Designing a minibinder against a DUF1798 family protein from Bacillales

Target sequence: MEQRLIQLTQELLGKNKAAMDQYLTKTKKEGYEVDFYGEVKPFADEIRTLTEEWKPLALKWVENNRPKYIHLPQINDTFDNLNFIAVFAFQLDTREKRFTEMIKSIDYVLSTLLDRLLS

Starting binder: MKKSGKLSSEEAIKYAFEYLIEALKSGNLTKEDLDDIQLILLFVFAKARQYDPDAYDRLWEELEKRASPKNPEIKEIFEKVKKVLQ

Co-folded model of the target and the binder:
């Protein structure tokens, strides 16, 4: 049970980094044309599948173990934010700072949770 | 009718918006349909919001006129998407 939560948290950290990498190396490049069915949907579906298994496990673990610096609302917010950045990674936006802040918030929660799981 | 392979941005938006209209008129939405609706709403409306705020408002109005959602899950998805795109 904890091992599965560790694995899912690690995979989601990887997806979060991949979203930022997609944005910086492809989406921001001049001439980029998004391929919704070839790029966005497959990526978003992977994140949704992972987050749907991750969320109930993370909520239960945080409730039972009461780790420092992680609270139940942050788990719910991270679920939503991961599914938002799955799309925003493919779209150039004048609100780039908001996207970057979501990436950082996700990274903080997942990294902190993983650190507590491995302690 | 879906095309495999790469679509242009304009074609992708047009196709996604037509999917939204047809899905919202359907009476038998699966979980996968709800997930696809949320994803497509984010994609279409984030792009519209970026290019023209008036187009963003008009698209929400058009969507609600053509496919007035009664399903509580759809209403919740609409509210969630509107909030994140605010």

Every structure and binding outcome here comes from computation, and none from experiment.

Problem. Should we worry that K6E+Q38V+Q50M might wreck the starting binder's hold on the target?

Solution. Yes, binding is predicted to worsen greatly. Before the changes, binder K6 rests against target D35, Q38 grazes target R48 and F84, and Q50 hydrogen-bonds to the backbone of target L92. Afterward the binder has no reliable placement. Glutamate may repel the aspartate, and methionine cannot replace the hydrogen bond, but no change can be blamed individually.

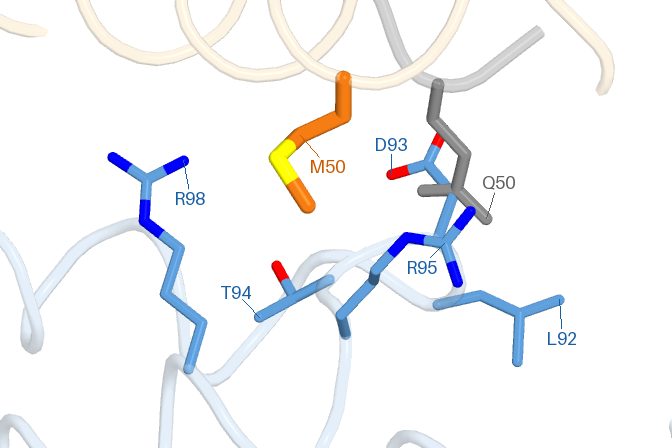
Q50M near target L92, D93, T94, R95 and R98, with the old side chain gray, the new one orange and the target blue. Throughout, dashed lines are the polar contacts of just the one model drawn; the description keeps to bonds found in a majority of the models.

Problem. Which direction does affinity move with Q38F?

Solution. Upward, by prediction. Where glutamine in binder helix 2 only skims the target, phenylalanine settles against target N83 and F84. Its broad ring probably buries more of this partly aromatic surface. This candidate becomes the best design so far, and later changes build on it.

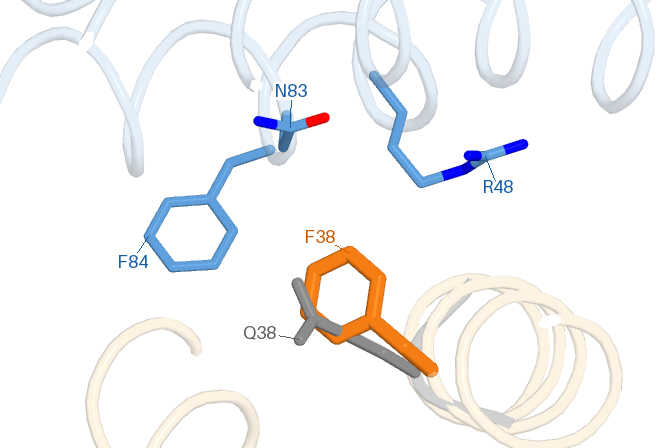
Q38F with target R48, N83 and F84.

Problem. Does A46D+K47F+L85Y sacrifice binding strength?

Solution. Yes, the predicted loss is large. Binder D46 meets target Q91 but brings negative charge near target D93, while F47, like the lysine, hardly reaches Q91. In helix 4, Y85 gives up leucine's contact with target F88. Binder Q86 loses its backbone hydrogen bonds to target R95 and R98, and F38 leaves target N83. Repulsion and a loosened tail may both contribute, outweighing a new salt bridge from binder K83 to target D80.

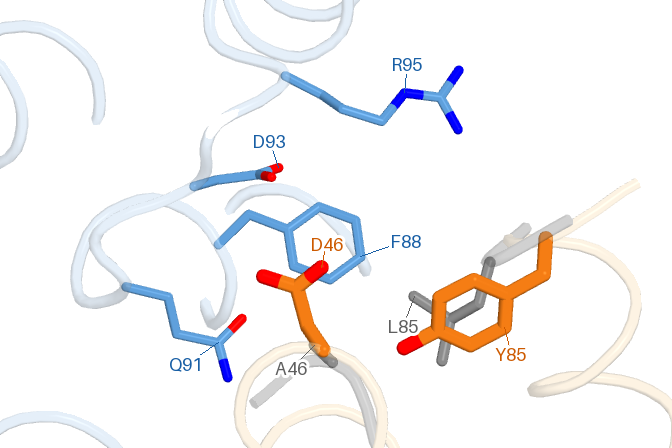
A46D and L85Y with target F88, Q91, D93 and R95.

Problem. Is there reason to fear for binding with K31F+I40K+Q50H?

Solution. Yes, predicted binding is far poorer, with no trustworthy arrangement of the complex. The changes remove binder K31's salt bridge to target E52, put a charge where I40 meets target F36, and replace the glutamine bonded to target L92. Any of these could be responsible.

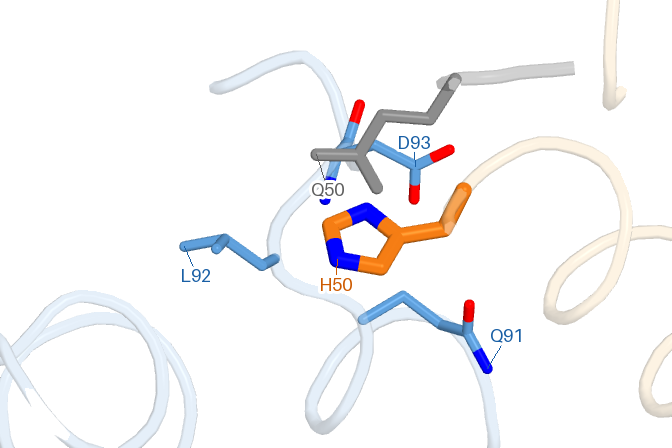
Q50H with target Q91, L92 and D93.

Problem. Which way does affinity go with S8N+S9R+F38L?

Solution. Steeply downward in the prediction. Binder N8 loses a faint contact with target E33, and R9 loses serine's backbone hydrogen bond to it. L38 fails to keep the ring's contacts with target N83 and F84, and binder L39 leaves target K41. Losing the ring is a plausible cause, though this candidate does not isolate it.

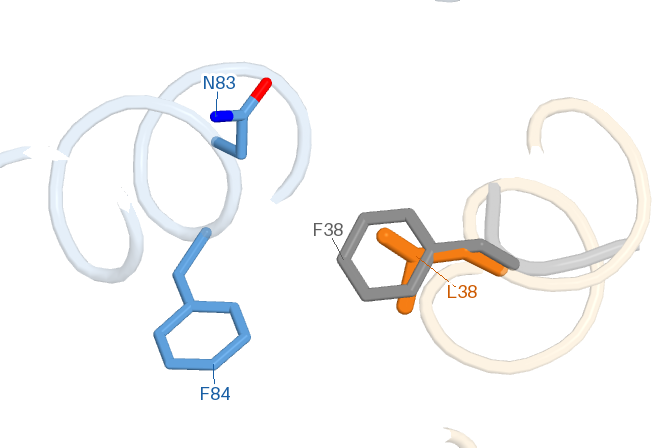
F38L with target N83 and F84.

Problem. Does L39T+V44I+A46N cost binding strength?

Solution. No, predicted strength improves. Binder T39 keeps target F36 but lets go of K41 and A44, and binder position 44 makes no lasting contact with either side chain. Where alanine scarcely reaches, N46 lies against target F88 and Q91 and hydrogen-bonds to Q91. Binder A12 also gains target Y37, and R49 forms a salt bridge with target D93. An uncharged amide plausibly suits this polar edge, but the credit belongs to the set. All three changes join Q38F in the best design so far.

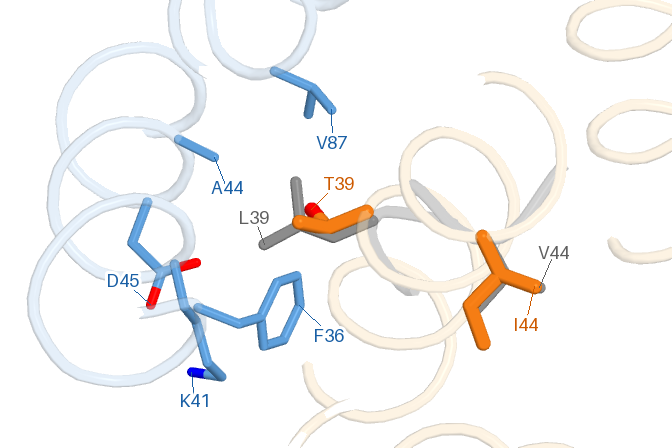
L39T and V44I with target F36, K41, A44, D45 and V87.

Problem. Should we be concerned that G5S might spoil binding?

Solution. No, it is predicted to leave binding about the same. Neither glycine nor serine in this binder loop holds onto the target, so there is presumably little to gain or lose. The change is not kept.

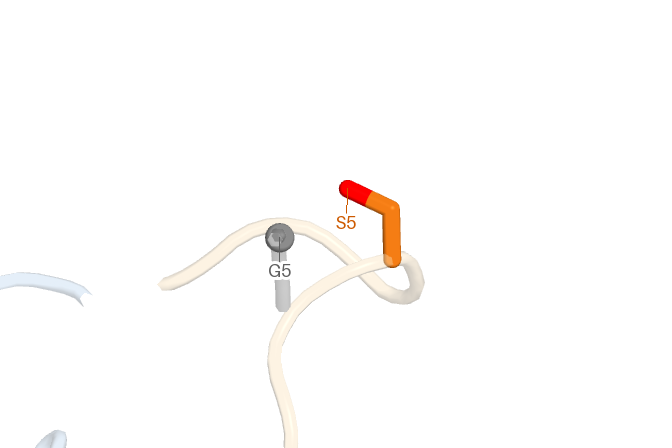
G5S, with the old binder overlaid on the new pose and no target residue near enough to draw.

Problem. Where does affinity head with M1S+G5S+D35G?

Solution. Nowhere; computed affinity stays roughly put. Binder S1 drops a glancing contact with target Y37, and S5 picks one up with target D35. In helix 2, binder G35 loses most of aspartate's contact with target R48 but also removes a negative charge near target E52. These effects may cancel, and the best design so far stands.

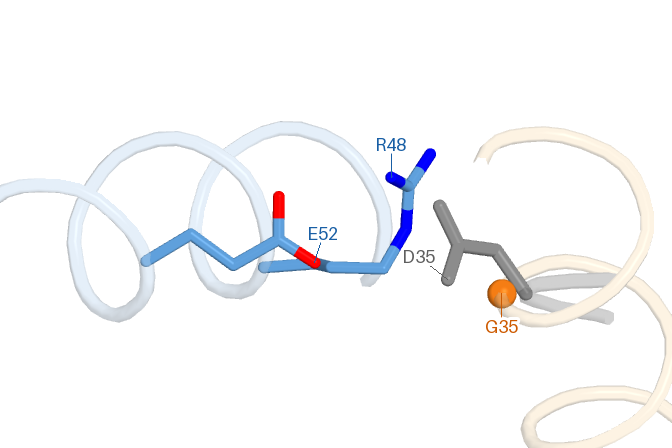
D35G with target R48 and E52.

Problem. Does I40W give up binding strength?

Solution. Yes, predicted strength falls. Tryptophan keeps isoleucine's contact with target F36 and adds Y37, but binder A12 loses Y37 and Q50 loses a hydrogen bond to the backbone of target T94. The bulky ring may take A12's place and shift the binder.

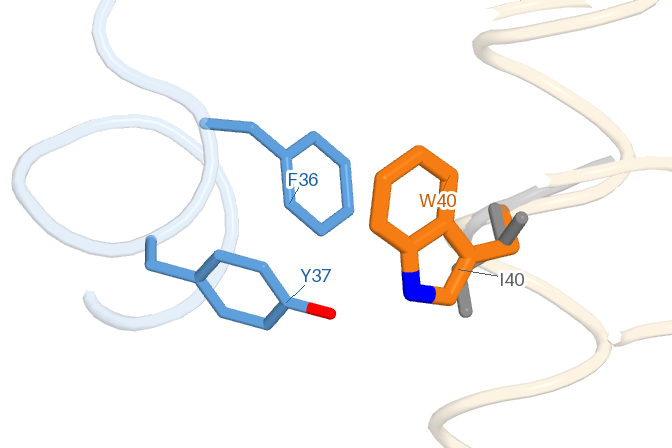
I40W with target F36 and Y37.

Problem. Should we worry that A12Y might damage binding?

Solution. Yes, binding is expected to weaken. Alanine in binder helix 1 sits against target Y37, whereas tyrosine loses that contact and only brushes target V34 and F36. The space seems to suit a small side chain.

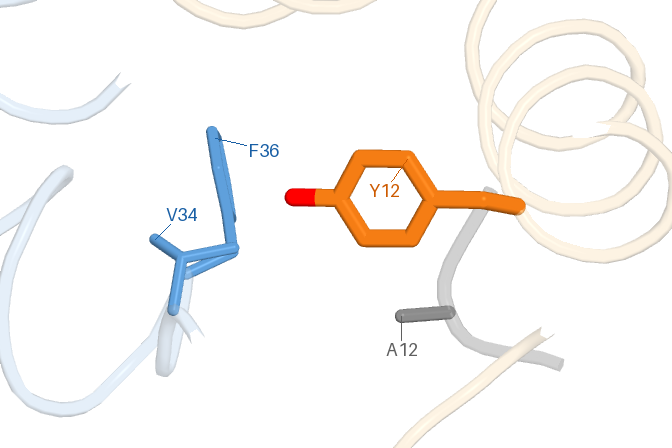
A12Y with target V34 and F36, the old binder overlaid on the new pose.

Problem. Which direction does affinity take with L42H?

Solution. Sharply downward, as modelled. Binder L42 nestles among target F84, V87 and F88, and with histidine no dependable pose emerges. Burying a polar ring in this greasy patch is probably costly.

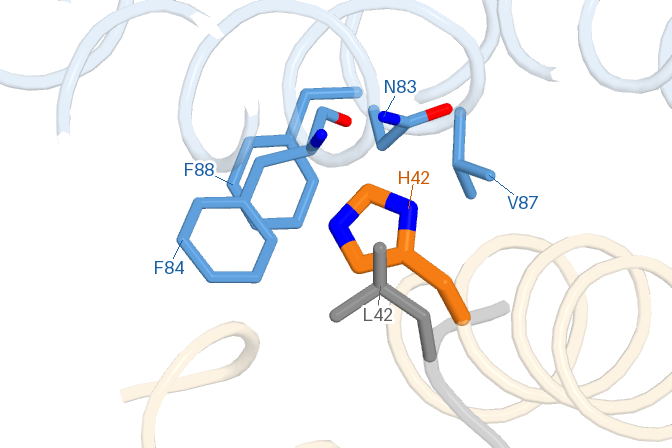
L42H with target N83, F84, V87 and F88, the candidate overlaid on the earlier pose.

Problem. Is binding strength sacrificed by D36Y?

Solution. Yes, heavily, according to the prediction. Binder D36 forms a salt bridge with target K41, despite lying near the like-charged target D45. With tyrosine, the binder's placement becomes uncertain. The lost charge, the added bulk or both may explain this.

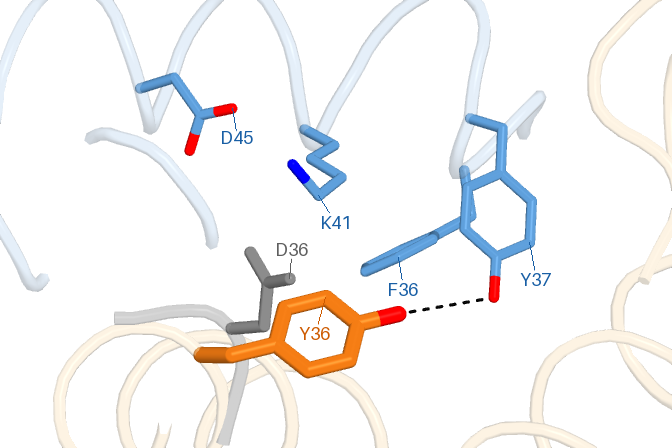
D36Y with target F36, Y37, K41 and D45.

Problem. Should we fear that K3H+I40F+Q86H might harm binding?

Solution. Yes, predicted binding worsens. Binder position 3 stays clear of the target, and H86 keeps the backbone hydrogen bond to target R95 but loses the one to R98. F40 holds target F36 and adds Y37, while binder A12 loses Y37. The echo of I40W suggests crowding, although the changes are not separated here.

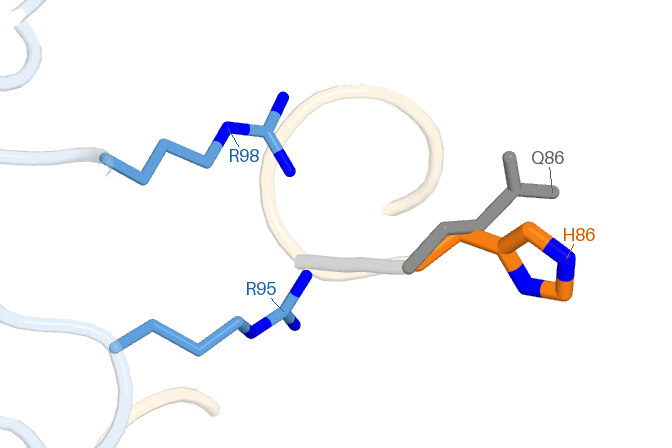
Q86H with target R95 and R98.

Problem. Which way does L85R move affinity?

Solution. Far downward, by prediction. Binder R85 still touches target F88 and gains a hydrogen bond to Q91, but loses leucine's backbone bond to R95. Binder N46 loses both its F88 contact and its Q91 bond, and K3 replaces A12 at target Y37. Arginine appears to compete with N46, and leucine may simply fit this spot better than longer, more polar residues.

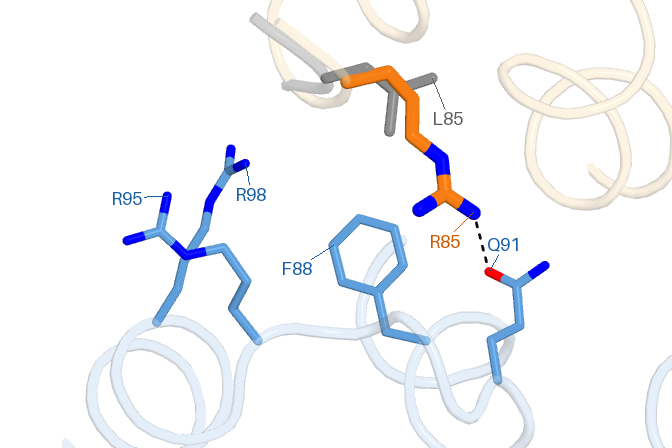
L85R with target F88, Q91, R95 and R98.

Problem. Does F38L alone sacrifice binding strength?

Solution. Yes, predicted strength drops greatly. Binder L38 loses target F84 and merely skims R48 and N83. Farther off, binder R49 loses its salt bridge to target D93, and Q50 its bond to target T94. Being hydrophobic is apparently not enough here; the ring's size and shape seem to matter.

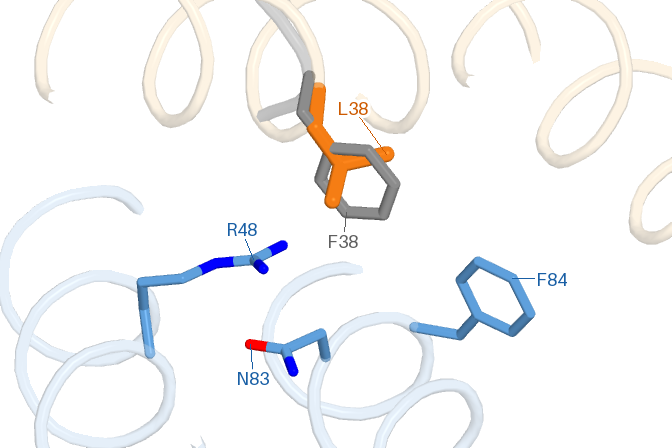
F38L with target R48, N83 and F84.

Problem. Should we worry that F43T might undermine binding?

Solution. Yes, binding is predicted to suffer badly. Binder F43 spans target V34, F36, V40, V87 and Q91, with a backbone hydrogen bond to Q91. Threonine yields no credible bound pose, probably because it is too small and polar to fill that pocket.

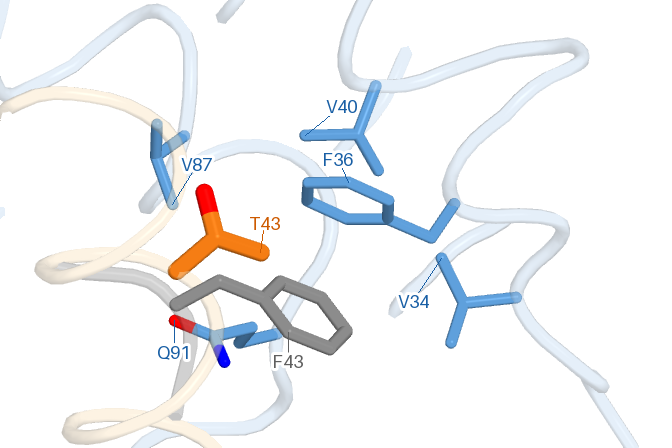
F43T with target V34, F36, V40, V87 and Q91, the candidate overlaid on the earlier pose.

The best design overall carries Q38F+L39T+V44I+A46N. It is predicted to bind far better than the starting binder, with a confidently modelled interface.

Final binder: MKKSGKLSSEEAIKYAFEYLIEALKSGNLTKEDLDDIFTILLFIFNKARQYDPDAYDRLWEELEKRASPKNPEIKEIFEKVKKVLQ

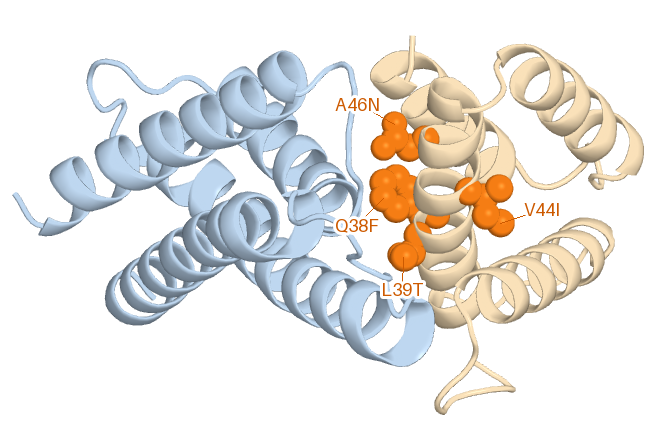
The final complex, with the target pale blue, the binder pale orange and the side chains that differ from the start as orange spheres.

The predictions favor a hydrophobic center on binder helix 2: an aromatic ring at 38 against target N83 and F84, leucine at 42 among target F84, V87 and F88, and phenylalanine at 43 in the pocket by target F36 and V87. Beside these, they favor modest sizes, with isoleucine at binder 40, alanine at 12 against target Y37, and leucine at 85 against target F88.

Around that center, they favor aspartate at binder 36 facing target K41. With support only from combined changes, they also favor asparagine at 46 for target Q91, alongside T39 and I44, and glutamine at 50 for the backbone of target L92 and T94. Binder positions 1, 5 and 35 appear tolerant of the changes tried. The predictions argue against smaller or polar residues in the center, large rings at 12, 36 or 40, and arginine at 85.